The target was ribosome maturation factor RimP.

Target sequence: MFNEELLKQQFPSILSAKITNDEVFGKTLSVTVDTRDLSEVEKISKQLSLYLESQQWFGDDFALEVLSKGTDLTVTFDNIDQYIDKYLDIKLLKSFDGLNELIAKLISIEDDFINLEWNQKGRIRKIKIDKSNISEISEYIKF

Starting minibinder sequence: MSRRERLVKRALEIVEELEREFPDEPSTLKIEDDEKRGKYIFTYEVKGEIIVAIKNKPKRKNQ

Computed backbone of the complex, before any changes:
């Protein structure tokens, strides 16, 4: 039986894993890993493929897709707790200081709003954004 | 031209299209045949984005 937490235990580099129905590959286990090193992604992919051959739920019609960090950056209010101290790209319904989009560090999460640390052109501000004013959240990866 | 050569040339056309669409840096597309396990392994890298896909080869007559 598919179990994301068990996969993460076996392969600590896994950030997320989900079963999808891909238009090209059909049934797919899609896994995101925490490295951008090609040789490491290939190594993890081959090790994971071997492990999956022992898993009854991973049938002959499944494909395995392994993606580097940054390929699926979507954040929801169900998983936003995992992003405290990380940078988010936040799109707004109503503008804030004339902007419909903010890139800011997530400090804390309240029932109706989130607290952010926002770098406004070199000036660090602590701001509050109502959850009801947020249309979309993605993880922002600094290079 | 053999059937294999035609298929290889079609794969090259796909690589060229990817390079035209994403010209910022060299890309790699690698296709590996894992004969022992009956799988194809596809690896694509461009500008720090990496996709590896591993898929079983098409089913053959099995009975």

All structures and binding outcomes here were predicted by computation, and none was measured in an experiment.

The first step changed the binder from E to Y at position 21 and K to F at position 55, and predicted binding improved. On the binder's helix, E21 had lacked a steady partner, whereas Y21 lay against the target's K86 and E139. On its third strand, K55 had hydrogen-bonded to the backbone of target F25. F55 packed against that residue instead and kept contact with target A63. Either aromatic ring could have helped by burying surface. Both were carried forward in the reference, the best design so far.

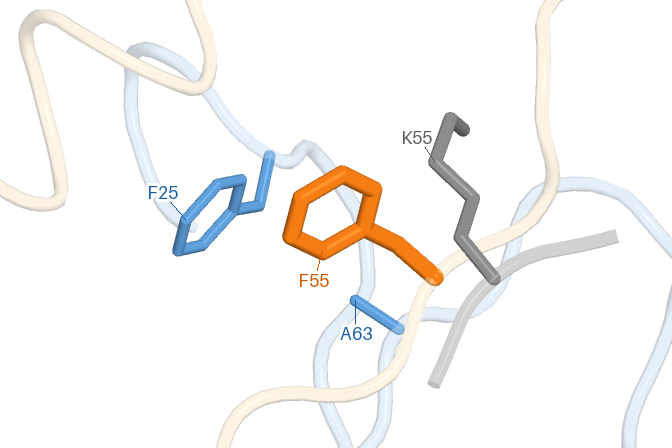
K to F at position 55 beside target F25 and A63, with the old side chain gray, the new one orange and target residues blue. Only one of the repeated predictions is pictured each time, with dashes for its possible hydrogen bonds; the text goes by what most predictions agree on, which may be fewer bonds.

With I to P at position 50, the binder was predicted to grip about as tightly as the reference. Proline kept this third-strand position's contacts with target R36, L38, V41 and S68, including backbone pairing with S68. Its compact nonpolar ring apparently substituted adequately, but I50 stayed.

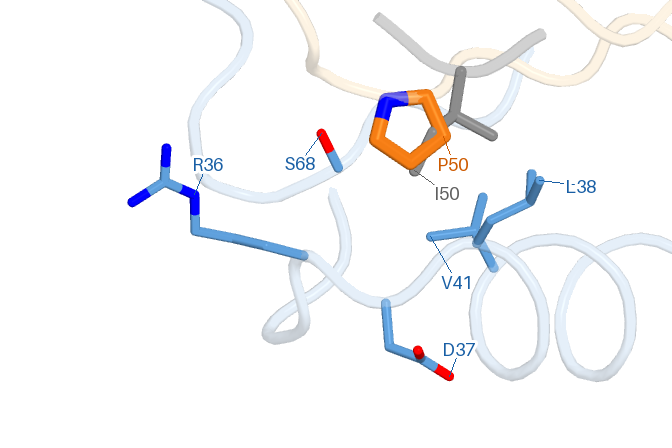
I to P at position 50, with target R36, L38, V41 and S68.

For E to N at position 49, the computed verdict was stronger binding. E49, on the binder's third strand, had only grazed target S68, K69 and G70, while N49 hydrogen-bonded to the G70 backbone. An amide can donate a hydrogen bond where a carboxylate cannot, which may explain the gain. Binder R3, R6 and R10 also picked up contacts. This variant became the reference.

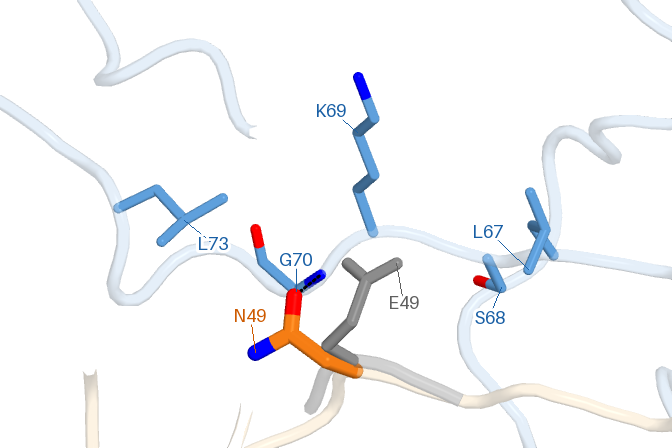
E to N at position 49, with target S68, K69 and G70.

K to R at position 59 made little difference to predicted binding. Both positive side chains formed a salt bridge from this binder loop to target D60, so the shared charge probably sufficed. The reference kept K59.

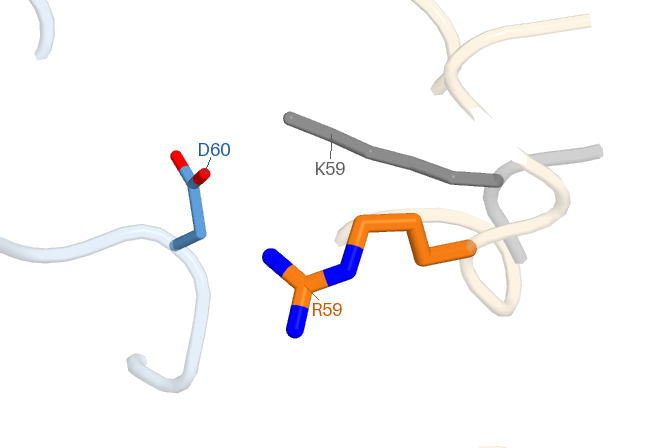
K to R at position 59, with target D60.

The variant with I to E at position 41 and I to T at position 54 was expected to bind far less strongly. Binder I41, on the second strand, had rested against target K46. Binder I54, on the third, had touched target S45, S49 and L64 and paired with the L64 backbone. The variant could not be placed reliably, so its contacts were unknown. Losing nonpolar packing was a plausible cause, though neither change was isolated. Both were dropped.

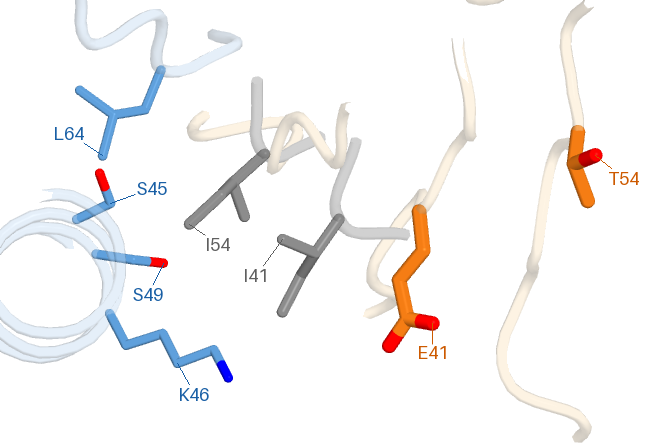
I to E at position 41 and I to T at position 54, laid onto the reference pose near target S45, K46, S49 and L64.

In a word, the prediction for R to Y at position 37 with I to W at position 41 was worse. In a binder loop, R37 had formed a salt bridge with target E53 and hydrogen bonds with target S49; Y37 kept only the packing against target L50. Binder W41 touched target S45 as well as K46, but the bridge from binder E32 to that lysine disappeared. The lost polar contacts may have outweighed the added bulk, and neither change was kept.

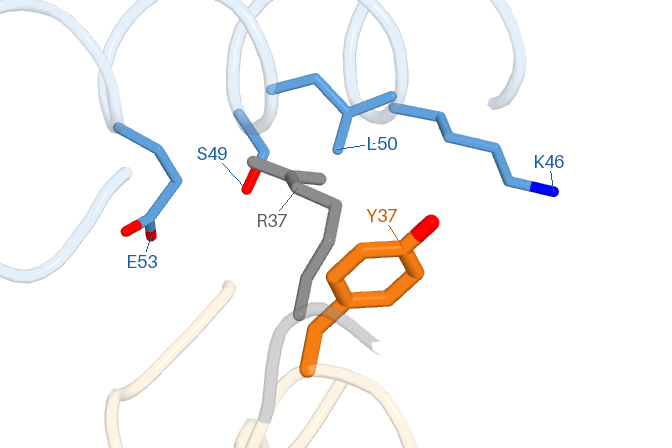
R to Y at position 37, with target K46, S49, L50 and E53.

The next step changed Y to I at position 21, and predicted binding held. Binder Y21 had been hydrogen-bonding to target E139 and leaning on both E139 and I141, whereas isoleucine touched only I141. The hydrogen bond therefore seemed dispensable, although Y21 remained in the reference.

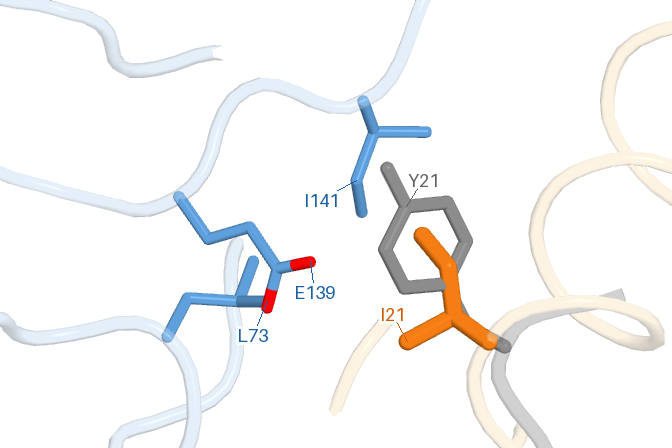
Y to I at position 21, with target L73, E139 and I141.

With N to Q at position 49, the modelled binder gripped less tightly. Glutamine carries the same amide one carbon farther out, yet it lost the bond to target G70 and merely brushed target L67 and S68. The contacts that binder R3, R6 and R10 had gained alongside N49 went too. The longer side chain probably misplaced the amide, and N49 was retained.

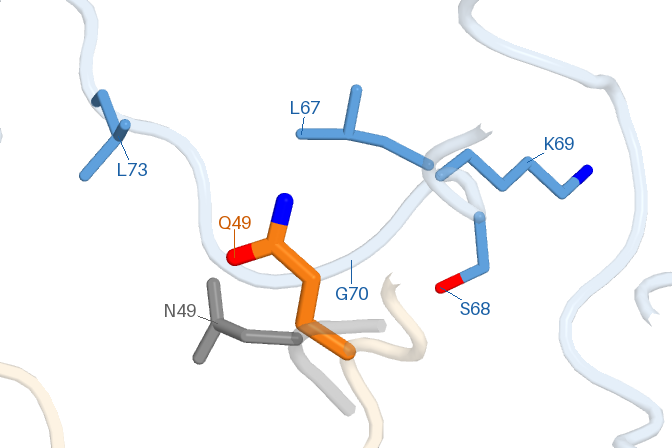
N to Q at position 49, with target L67, S68 and G70.

For T to D at position 43 with I to K at position 54, the computed verdict was much weaker binding. No dependable bound arrangement emerged. Binder T43, on the second strand, had lain against target E42, which could repel an aspartate. Lysine would bring a charge to where binder I54 had packed against target L64. Either could have been responsible, and both changes were discarded.

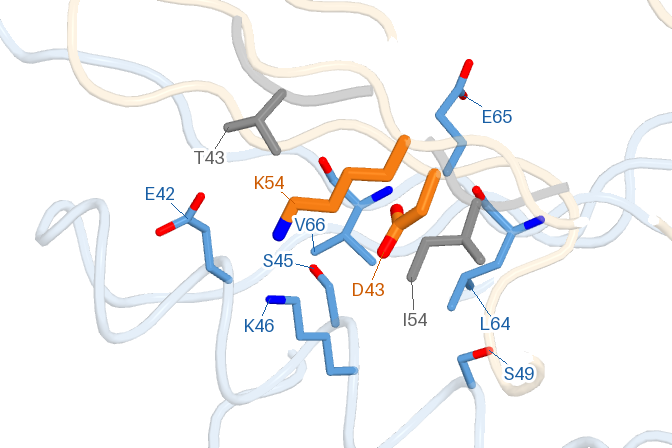
T to D at position 43 and I to K at position 54, laid onto the reference pose near target E42, S45, S49 and L64.

L to R at position 12 together with N to F at position 49 amounted to a draw in predicted binding. Position 12, on the binder's helix, had no lasting target contact with either residue. Binder F49 gave up the hydrogen bond to target G70 but packed against neighboring T71, suggesting that this target loop could be engaged in more than one way. The reference stood.

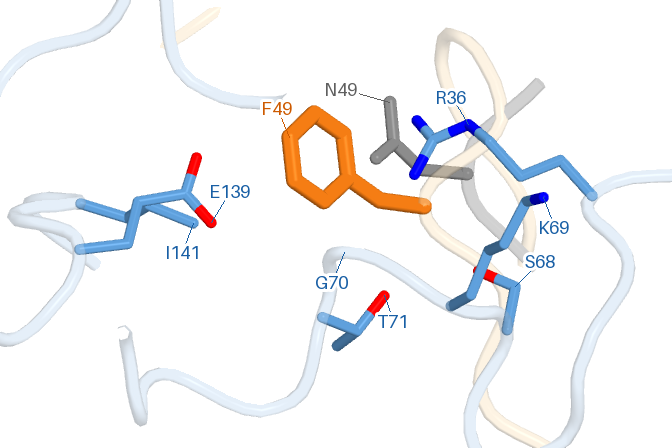
N to F at position 49, with target S68, K69, G70 and T71.

The variant with I to Y at position 50 was expected to bind less strongly. Tyrosine preserved the backbone pairing with target S68 and the packing against target L38, but traded contact with target V41 for R36. Since isoleucine and proline both reached that valine, the site seemed to prefer a compact nonpolar side chain. The binder kept I50.

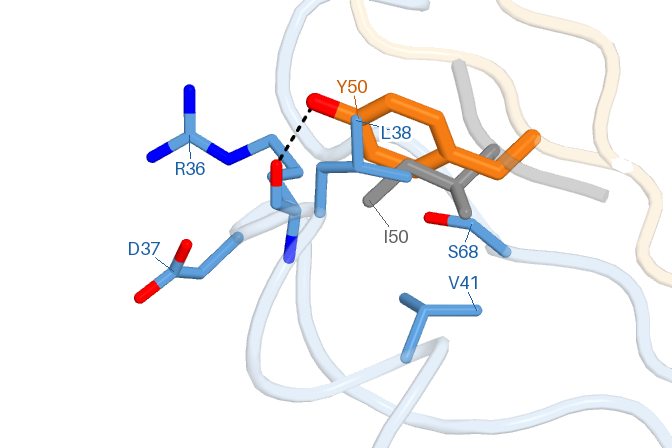
I to Y at position 50, with target R36, L38, V41 and S68.

Summed up in a word, the predicted effect of Y to K at position 21 was neutral. Lysine replaced the tyrosine's packing and hydrogen bond with a salt bridge to target E139, but sat near the like charge of target K86. Those effects may have balanced at this tolerant helix position. The change was not adopted.

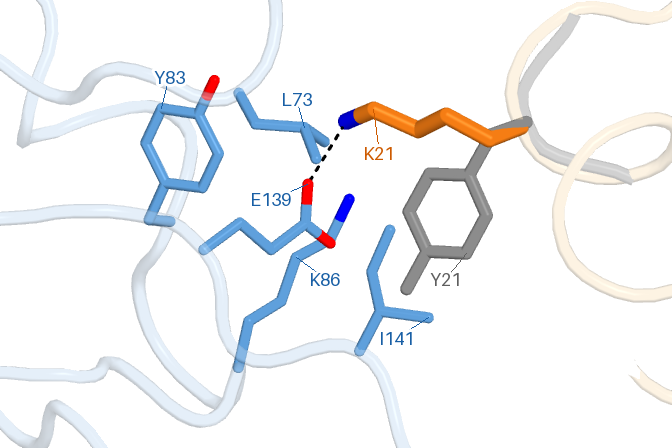
Y to K at position 21, with target K86, E139 and I141.

Another step changed K to W at position 9, and computed binding stayed about level. Both side chains reached from the binder's helix to target F25. The larger ring found no additional partner, and K9 was kept.

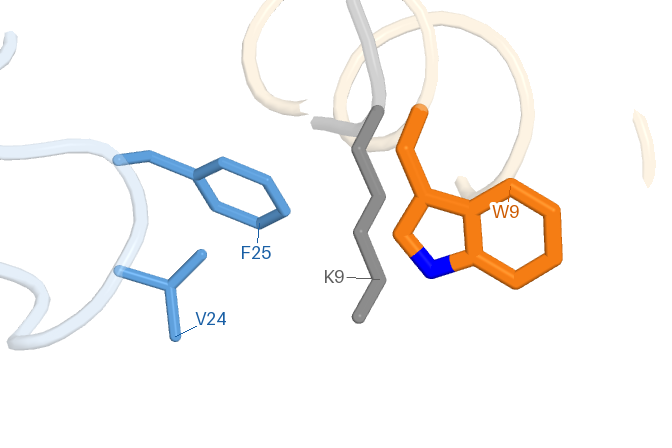
K to W at position 9, with target V24 and F25.

With E to R at position 45, the binder's predicted grip loosened. Either side chain on the second strand only skimmed target L38, so the local contacts did not explain the loss. Binder R3, R6 and R10 lost contacts elsewhere, with no clear link to the charge reversal. The reference retained E45.

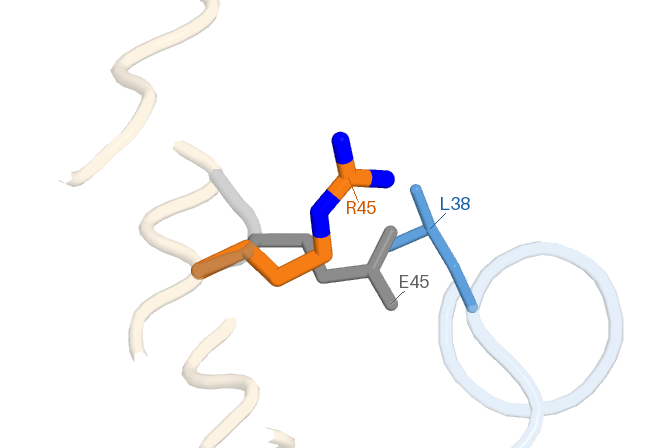
E to R at position 45, with target L38.

For A to F at position 11, the computed verdict was much stronger binding. The small alanine on the binder's helix had made no steady contact, whereas phenylalanine reached target F25. Packing between the two rings probably helped bury that nonpolar loop residue, which binder I14 now touched too. Binder R10 switched its salt bridge from target E65 to D22, and binder T28 met target L38. This variant became the reference.

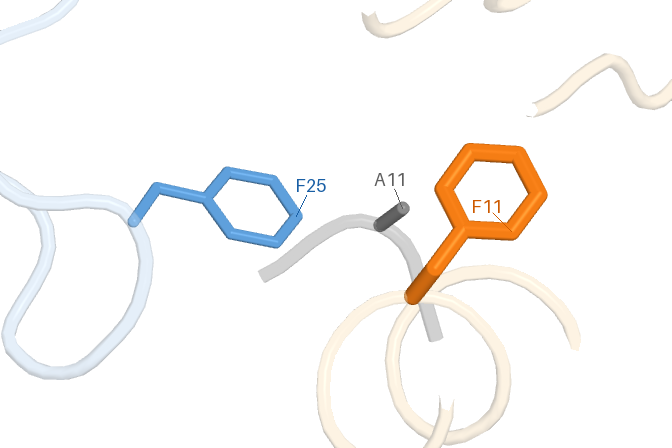
A to F at position 11, with target F25.

T to L at position 28 together with K to N at position 47 amounted to a large loss in predicted binding. Binder T28, on the first strand, had packed against target L38, and binder K47, in a loop, had formed a salt bridge with target D72. Neither replacement held a steady contact, and the binder's helix lost contacts with target D22, V24 and F25. The missing charge or the bulkier leucine may have shifted the binder. Neither change was carried forward.

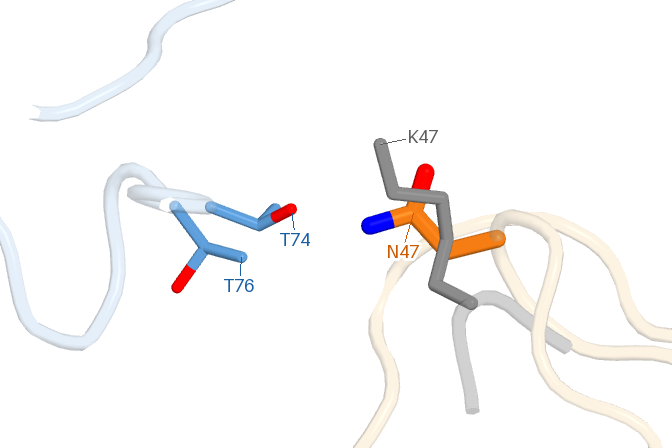
K to N at position 47, with the earlier binder laid onto the new pose near target T74 and T76.

The best design overall combined A to F at position 11, E to Y at position 21, E to N at position 49 and K to F at position 55. It was predicted to bind far better than the start, with a confidently modelled interface.

Final sequence: MSRRERLVKRFLEIVEELERYFPDEPSTLKIEDDEKRGKYIFTYEVKGNIIVAIFNKPKRKNQ

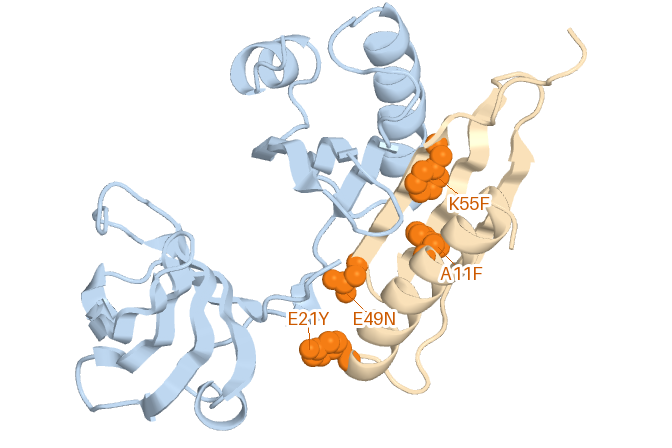
The whole final complex, with the target pale blue, the binder pale orange and side chains that differ from the start as orange spheres.

The predictions favored a binder whose third strand paired with the backbone of target S68, V66 and L64 through positions 50, 52 and 54, all nonpolar, with a compact side chain at 50. They also favored a nonpolar cluster around target F25, with binder F11 the clearest contributor alongside L7, I14 and F55. Binder position 49 did best when it engaged the target loop at G70 or T71, while 21 accepted Y, I or K and 59 accepted either K or R.

The binder changes they disfavored were tyrosine at 50, glutamine at 49 and arginine at 45. Paired changes also argued, without isolating a cause, against polar or charged replacements at 41 and 54, an acid at 43, extra bulk at 28 or 41, and removing the positive charges at 37 and 47.